Engineer: The target is an RluA family pseudouridine synthase from Balneolaceae: MEHTETDPDIPIVYEDRHLLIIDKPHNLLSQEDHTGDADVLRLCKEYLNKQSSASGGSYLGLVQRLDRPVGGLMVLAKDSATARSLSKQISDRLVQKTYLAVVYGSPPANGVLTHYLLKDQQKNVVETASEKNKNAKKAVLSFAKLLEVDHLSLLSIHLQTGRPHQIRVQLSEEGYPIWGDYKYGTQNKPDGRTIALRASELIFKHPKTQKEMHFELPPPEEHPWNRFSN

The starting design is an 85-residue minibinder: SVQPVEDPDVMALLLASALRYHLYRTRDPDFREVMDQVQEITERGGLSVAARAELRGVLRQLAENQSDADLRRQYEAAEERVAAS

A model of the two together, with the target as the first chain:
């Protein structure tokens, strides 16, 4: 028996001629992979094609990716010049991106994690390795603990590097796995589709106007995020 | 192992995001740890003009939206300390 799920709805946070900013749902690919499952690029291109009466595909460029289970803010470029401009800002470290995560345990009030990460392409799993491993890539993140309730902590996280699965692996390696992470967390996850990790804030310069663009998302209202609100 | 955050501008960004989370959703849980961290980076010094502006902006918003006079004074005092750093 085959069951077909409908494509997820992707909230649009902001749109103009050059930019599309979305709130990516959890459990959605950023771009097509071998599974053929739904992805941000395809769905957002379909949205843009519906807004236009012109035949042929709309351009849409992906300049950063979020892991499939990770939700939150993404910026998409509606033309190639915009994609190049955003890519340069990212390369020049002029884009500020902040994540929020709910983790198990009681990490310090703040800190920096440095690891060397190896991706196993066949298993789609990332693990830590020795600094001396020539195939391992350096991964650096900073965090601040915002709140702690019982055995859970809310962290704000800034990435110096952008390695696959970086936040999830680095926190798990230090004993603070992200709530709901089926791959790097505990084996007794609720369903593995929703992990408590979101891209919550994004700051960059508009490619054409040079205005500072500042986007932020309210925290989710579901468990475990609601443990940190009244 | 966890190492200290050495870049105060990175810390200021992290803490500003934390305080903004409070503004939007959290209704006065115990934020003492975040406010202690704000005080620590302010006393350490070395914040850029942009990082100070970011922290001051969010602290001002928290004060303006706070009905509890003691908490409002705490946010105002923190904003003034960042301004003076």
């Amino acid at each position: 028996m085959e069951h077909t799920e409908t494509d997820p709805d992707i909230p649009i946070v902001y749109e103009d001629r050059h930019l599309l900013i979305i709130d990516k749902p959890h459990n959605l690919l950023s771009q097509e992979d071998h599974t053929g499952d739904a992805d941000v690029l395809r769905l957002c291109k379909e949205y843009l094609n519906k807004q236009s009466s012109a035949s042929g595909g709309s351009y849409l460029g992906l300049v950063q990716r979020l892991d499939r289970p990770v939700g939150g803010l993404m910026v998409l470029a509606k033309d190639s010049a915009t994609a190049r401009s955003l890519s340069k800002q990212i390369s020049d470290r002029l884009v500020q991106k902040t994540y929020l995560a709910v983790v198990y345990g009681s990490p310090p009030a703040n800190g920096v994690l440095t690891h060397y990460l190896l991706k196993d392409q066949q298993k789609n799993v990332v693990e830590t390795a020795s600094e001396k491993n020539k195939n391992a890539k350096k991964a650096v993140l900073s965090f601040a603990k915002l709140l702690e309730v019982d055995h859970l902590s809310l962290l704000s996280i800034h990435l110096q590097t952008g390695r696959p699965h970086q936040i999830r692996v680095q926190l798990s390696e230090e004993g603070y796995p992200i709530w709901g992470d089926y791959k790097y967390g505990t084996q007794n996850k609720p369903d593995g589709r929703t992990i408590a990790l979101r891209a919550s804030e994004l700051i960059f310069k508009h490619p054409k106007t040079q205005k500072e663009m500042h986007f932020e998302l309210p925290p989710p209202e579901e468990h475990p995020w609601n443990r940190f609100s009244n | 192992s966890v190492q200290p955050v050495e870049d105060p501008d990175v810390m200021a960004l992290l803490l500003a995001s934390a305080l903004r989370y409070h503004l939007y959703r959290t209704r006065d849980p115990d934020f003492r740890e975040v406010m202690d961290q704000v005080q620590e980076i302010t006393e350490r010094g070395g914040l850029s003009v942009a990082a100070r502006a970011e922290l001051r902006g969010v602290l001002r918003q928290l004060a303006e939206n706070q009905s509890d006079a003691d908490l409002r004074r705490q946010y105002e005092a923190a904003e003034e300390r960042v301004a003076a750093s």

How does it sit?

Analyst: Every structure and binding outcome here is computed; none is measured. The binder's opening loop pairs backbones with target V112. Helix 1 lies across the target's strands, with binder L14 against F143 and A144, and binder R20 forming salt bridges with E201 and E216.

Engineer: Binder E54, in helix 3, lies close to target E201. Rate E54A as positive, negative or null for affinity.

Analyst: Positive, the prediction says. A54 only grazes target Q96, and some helix 1 contacts disappear, so the gain probably comes from removing repulsion between negative charges. This mutant becomes the incumbent.

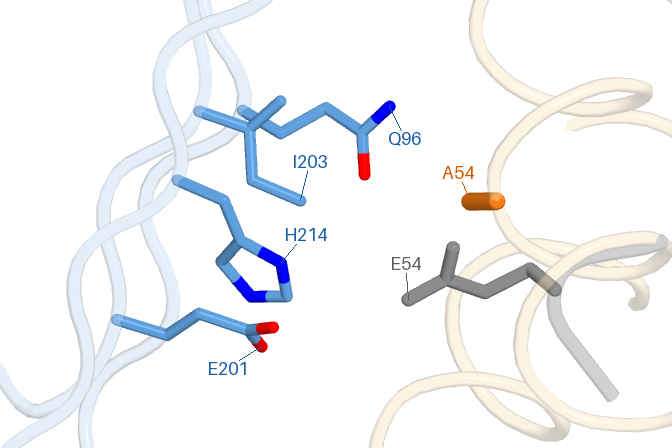
E54A near target Q96, E201, I203 and H214, with the old side chain gray, the new orange and target residues blue. These views use one predicted model apiece and draw its polar contacts as dashes; only those that persist from model to model count as bonds in the text.

Engineer: Binder T26, in a loop, has no lasting contact, and A50, in helix 3, brushes target Q96. Is T26G with A50P expected to enhance or reduce affinity?

Analyst: Expected to enhance it, so both carry forward. P50 rests on target L94, G26 stays clear, and binder R27 gains a hydrogen bond to the target's N230 backbone. Proline's nonpolar ring plausibly suits the leucine, but neither edit can take sole credit.

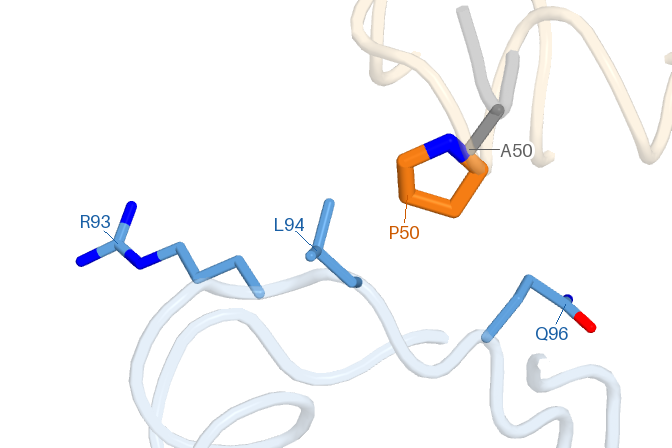
A50P beside target R93, L94 and Q96.

Engineer: Binder V5, in the opening loop, touches target N110 and G111. L13, in helix 1, lies against target Q96 and H158, with a backbone hydrogen bond to H158. True or false: with V5I and L13P, the binder no longer matches the incumbent.

Analyst: True, it is predicted to bind less well. I5 adds target V112, but P13 hardly reaches H158, and binder R20 loses its bridge to E216. Proline lacks a backbone NH and may distort the helix, making it the likelier cause.

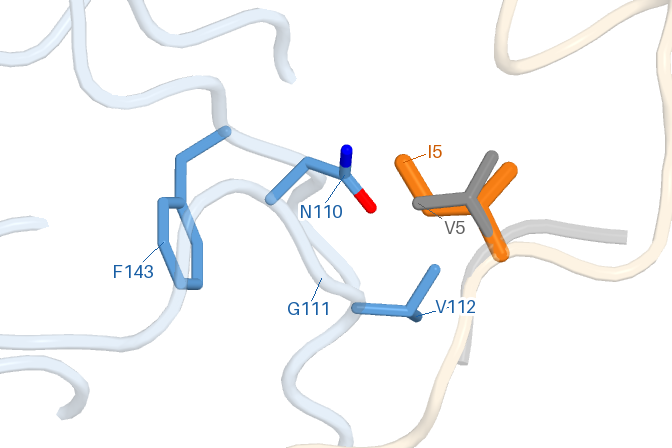
V5I beside target N110, G111, V112 and F143.

Engineer: In helix 1, Y21 sits on target L146 and L154 and hydrogen-bonds to the F228 backbone. R25 skims target L147, F228 and N230. Is binding impaired by Y21E with R25Q?

Analyst: Yes, impaired in the prediction. Q25 hydrogen-bonds to target F228 and N230, but E21 gives up L154 and F228 and lies against L146 and L147. A charge among leucines is probably costly.

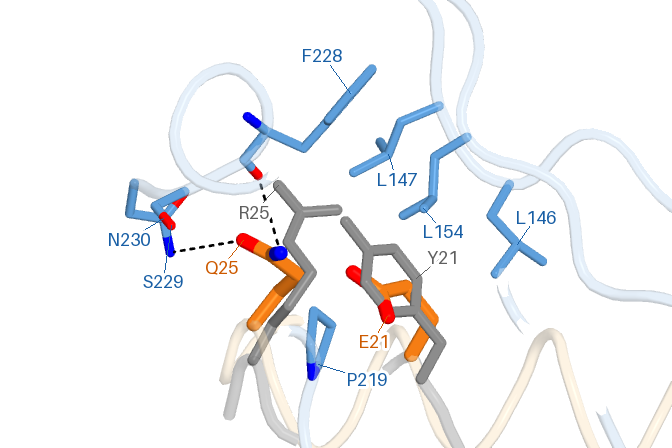
Y21E and R25Q near target L146, L147, L154, F228 and N230.

Engineer: Binder L14 covers target S142, F143 and A144, and R27, in a loop, bonds to the N230 backbone. If I order L14V with R27H, should I expect better or worse binding?

Analyst: Worse; predicted binding drops. The shorter V14 touches target N110 and A144 but leaves S142 and F143, while H27 holds no contact. Either loss could be responsible.

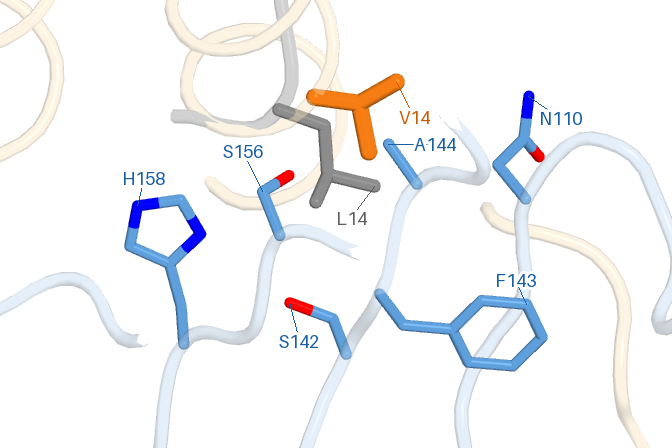
L14V beside target N110, S142, F143 and A144.

Engineer: Binder R25 makes only light contact with target L147, F228 and N230. How does R25W rate for affinity?

Analyst: Negative, by prediction. W25 lies against target P219, F228 and S229 and bonds to N230 through its backbone, while binder R27 loses its own bond there. The bulky ring may displace its neighbor, though the contacts don't settle the cause.

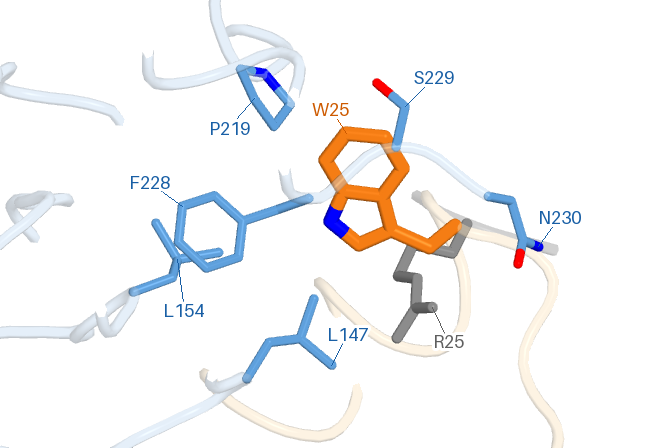
R25W near target P219, F228, S229 and N230.

Engineer: Binder A53, in helix 3, just reaches target E212. Is A53R expected to be enhancing or reducing?

Analyst: Expected to be neither, so the incumbent stays. R53 hydrogen-bonds to the target's L94 backbone and lies along I203 and E212. Immobilizing a long, flexible side chain may cost what those contacts earn.

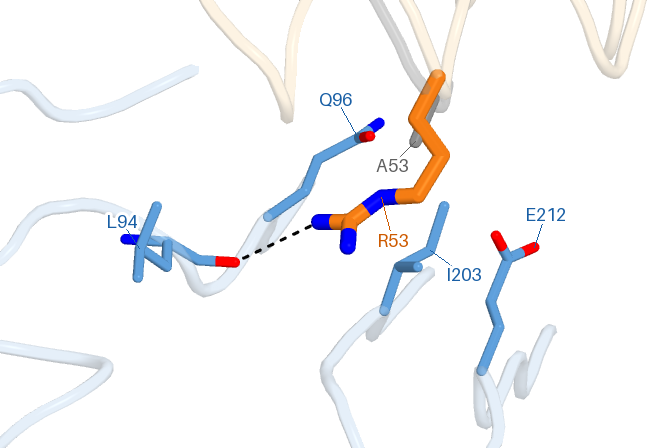
A53R among target L94, Q96, I203 and E212.

Engineer: Neither binder G26 nor V49, in helix 3, keeps a target contact. True or false: G26T with V49P binds less well than the incumbent.

Analyst: False; it is predicted to bind about as well, and neither edit is kept. P49 meets target L94 and T26 brushes N230, while binder R27 loses its hydrogen bond. Gains and losses may cancel.

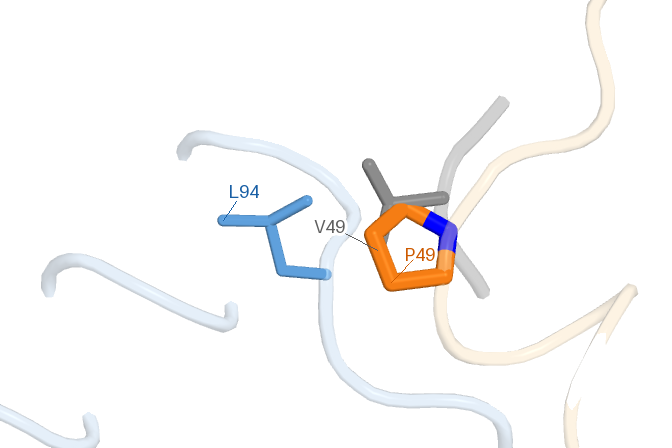
V49P beside target L94.

Engineer: Binder S1 makes a backbone hydrogen bond to target E174, and L14 sits over S142, F143 and A144. Does S1E with L14Y impair binding?

Analyst: Yes, the predicted loss is large. E1 loses that bond and puts a negative charge near E174. Y14 keeps leucine's partners and adds hydrogen bonds to the target's G111 and F143 backbones. Repulsion is a plausible cause, but so is crowding by the larger ring.

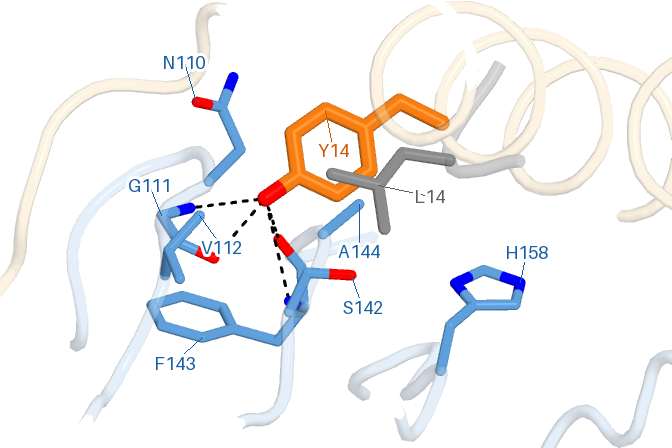
L14Y among target N110, G111, S142, F143 and A144.

Engineer: Binder S1 bonds to target E174, and R20 bridges to E201 and E216. Would S1H with R20Y be a better or worse one to order?

Analyst: Worse, as modelled. H1 keeps the backbone bond. Y20 lies against target E201, H214 and E216 but cannot form salt bridges, which suggests this acidic patch prefers a positive partner.

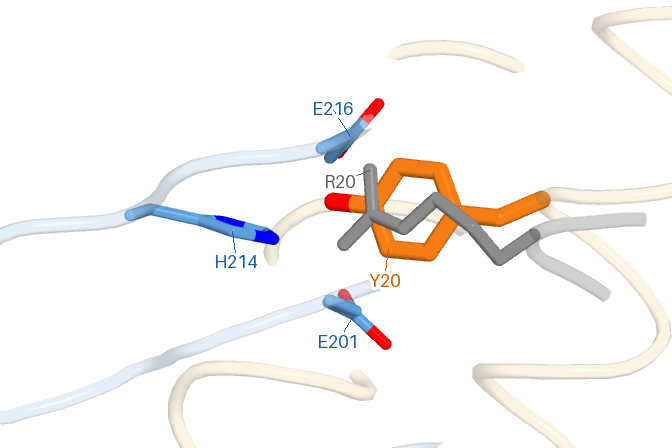
R20Y facing target E201, H214 and E216.

Engineer: Binder L13 contacts target Q96 and H158, and Y21 contacts L146, L154 and F228. Rate L13I with Y21Q.

Analyst: Computed to be negative. I13 keeps both neighbors but loses the backbone bond to H158. Q21 touches target L100 and L146, leaving L154 and F228. Like glutamate, glutamine probably covers the leucines less well than an aromatic ring, though both edits may contribute.

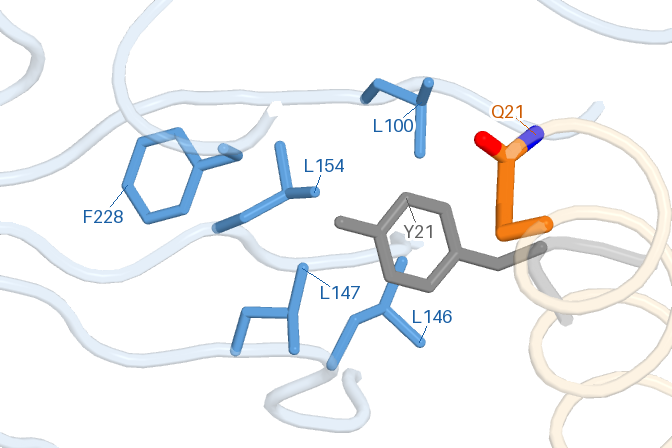
Y21Q near target L100, L146, L154 and F228.

Engineer: Binder L13 meets target Q96 and H158, and R27 bonds to N230. Is L13P with R27K expected to raise or lower affinity?

Analyst: Expected to lower it. P13 barely reaches H158, K27 only skims N230, and both hydrogen bonds go. Both P13 mutants fare worse, consistent with a disturbed helix, although neither isolates the proline.

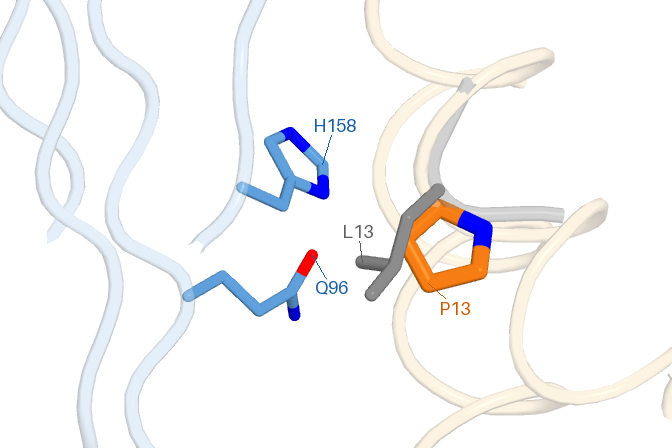
L13P beside target Q96 and H158.

Engineer: Binder Y24, in helix 1, rests on target P218 and P219, and P50 on L94. True or false: Y24R with P50E weakens binding.

Analyst: False; predicted binding is about level, and the incumbent stands. R24 trades the prolines for a salt bridge to target E216, while E50 only grazes L94 and Q96. The bridge may offset the lost packing.

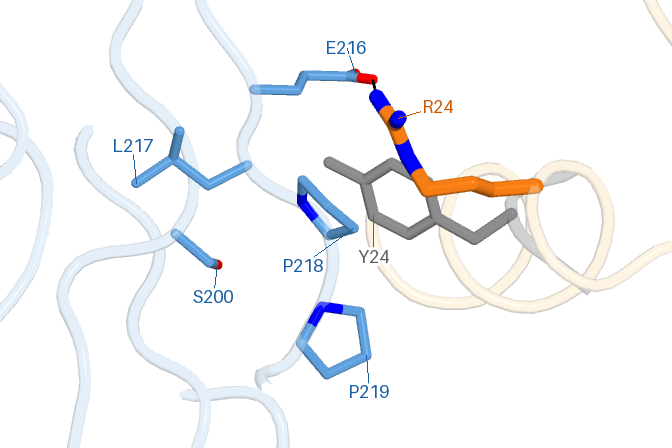
Y24R near target E216, P218 and P219.

Engineer: Binder V10, in helix 1, brushes target S142, and V49 has no stable contact. Is binding impaired by V10Y with V49P?

Analyst: Not at all; it is predicted to improve, making this the incumbent. Y10 spreads over target S142, H158 and Q160, and P49 meets L94. Since V49P gave no net gain alongside G26T, the ring's broader coverage is the likelier source, though it isn't isolated.

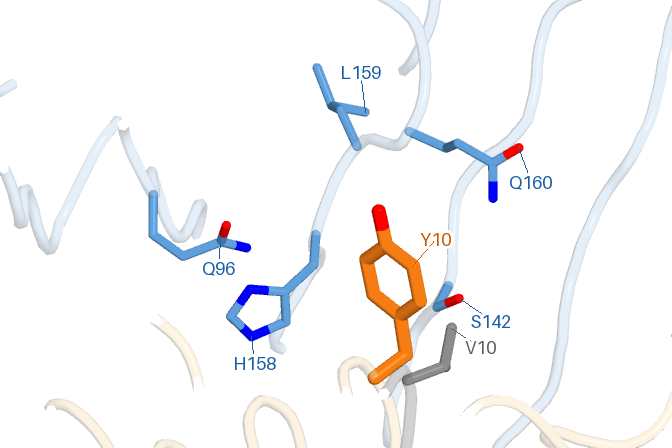
V10Y beside target S142, H158 and Q160.

Engineer: Binder P50 now lies against target L94 and Q96. Should I expect better or worse binding if I order P50E alone?

Analyst: Far worse, by prediction. E50 still touches L94 but leaves Q96, and binder P49 loses L94. Proline may position this end of helix 3. The earlier E50 mutant held level, but it had R24 and lacked P49, so the cost seems to depend on context.

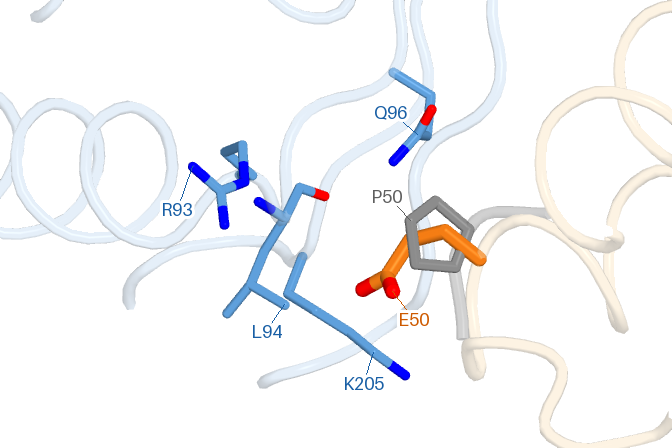
P50E near target R93, L94, Q96 and K205.

Engineer: Which design is best overall?

Analyst: The one combining V10Y, T26G, V49P, A50P and E54A, predicted to bind far better than the start, with a confidently modelled interface: SVQPVEDPDYMALLLASALRYHLYRGRDPDFREVMDQVQEITERGGLSPPARAALRGVLRQLAENQSDADLRRQYEAAEERVAAS

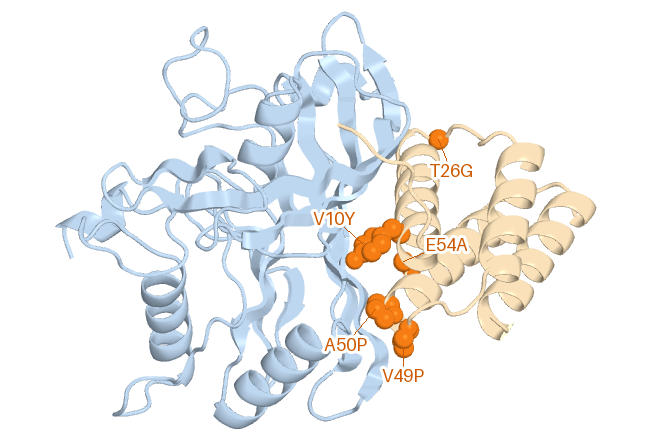
The final complex, target pale blue and binder pale orange, with side chains that differ from the start as orange spheres.

Engineer: What does this target want from a binder?

Analyst: The predictions favor an opening loop paired with target V112, followed by a helix carrying most of the interface. That helix has an aromatic at binder position 10 over target H158, leucines at 13 and 14 on the strands, arginine at 20 for E201 and E216, and tyrosine at 21 against L146 and L154. Beyond it, they favor R27 reaching target N230, prolines at 49 and 50 against L94, and a small, uncharged residue at 54.

They disfavor glutamate at 54, tryptophan at 25 and, beside P49, glutamate at 50. On the weaker evidence of paired edits, they also disfavor an acid at 1, proline at 13, valine or tyrosine at 14, an uncharged 20, and glutamate or glutamine at 21. Extra contacts alone do not guarantee better predicted binding.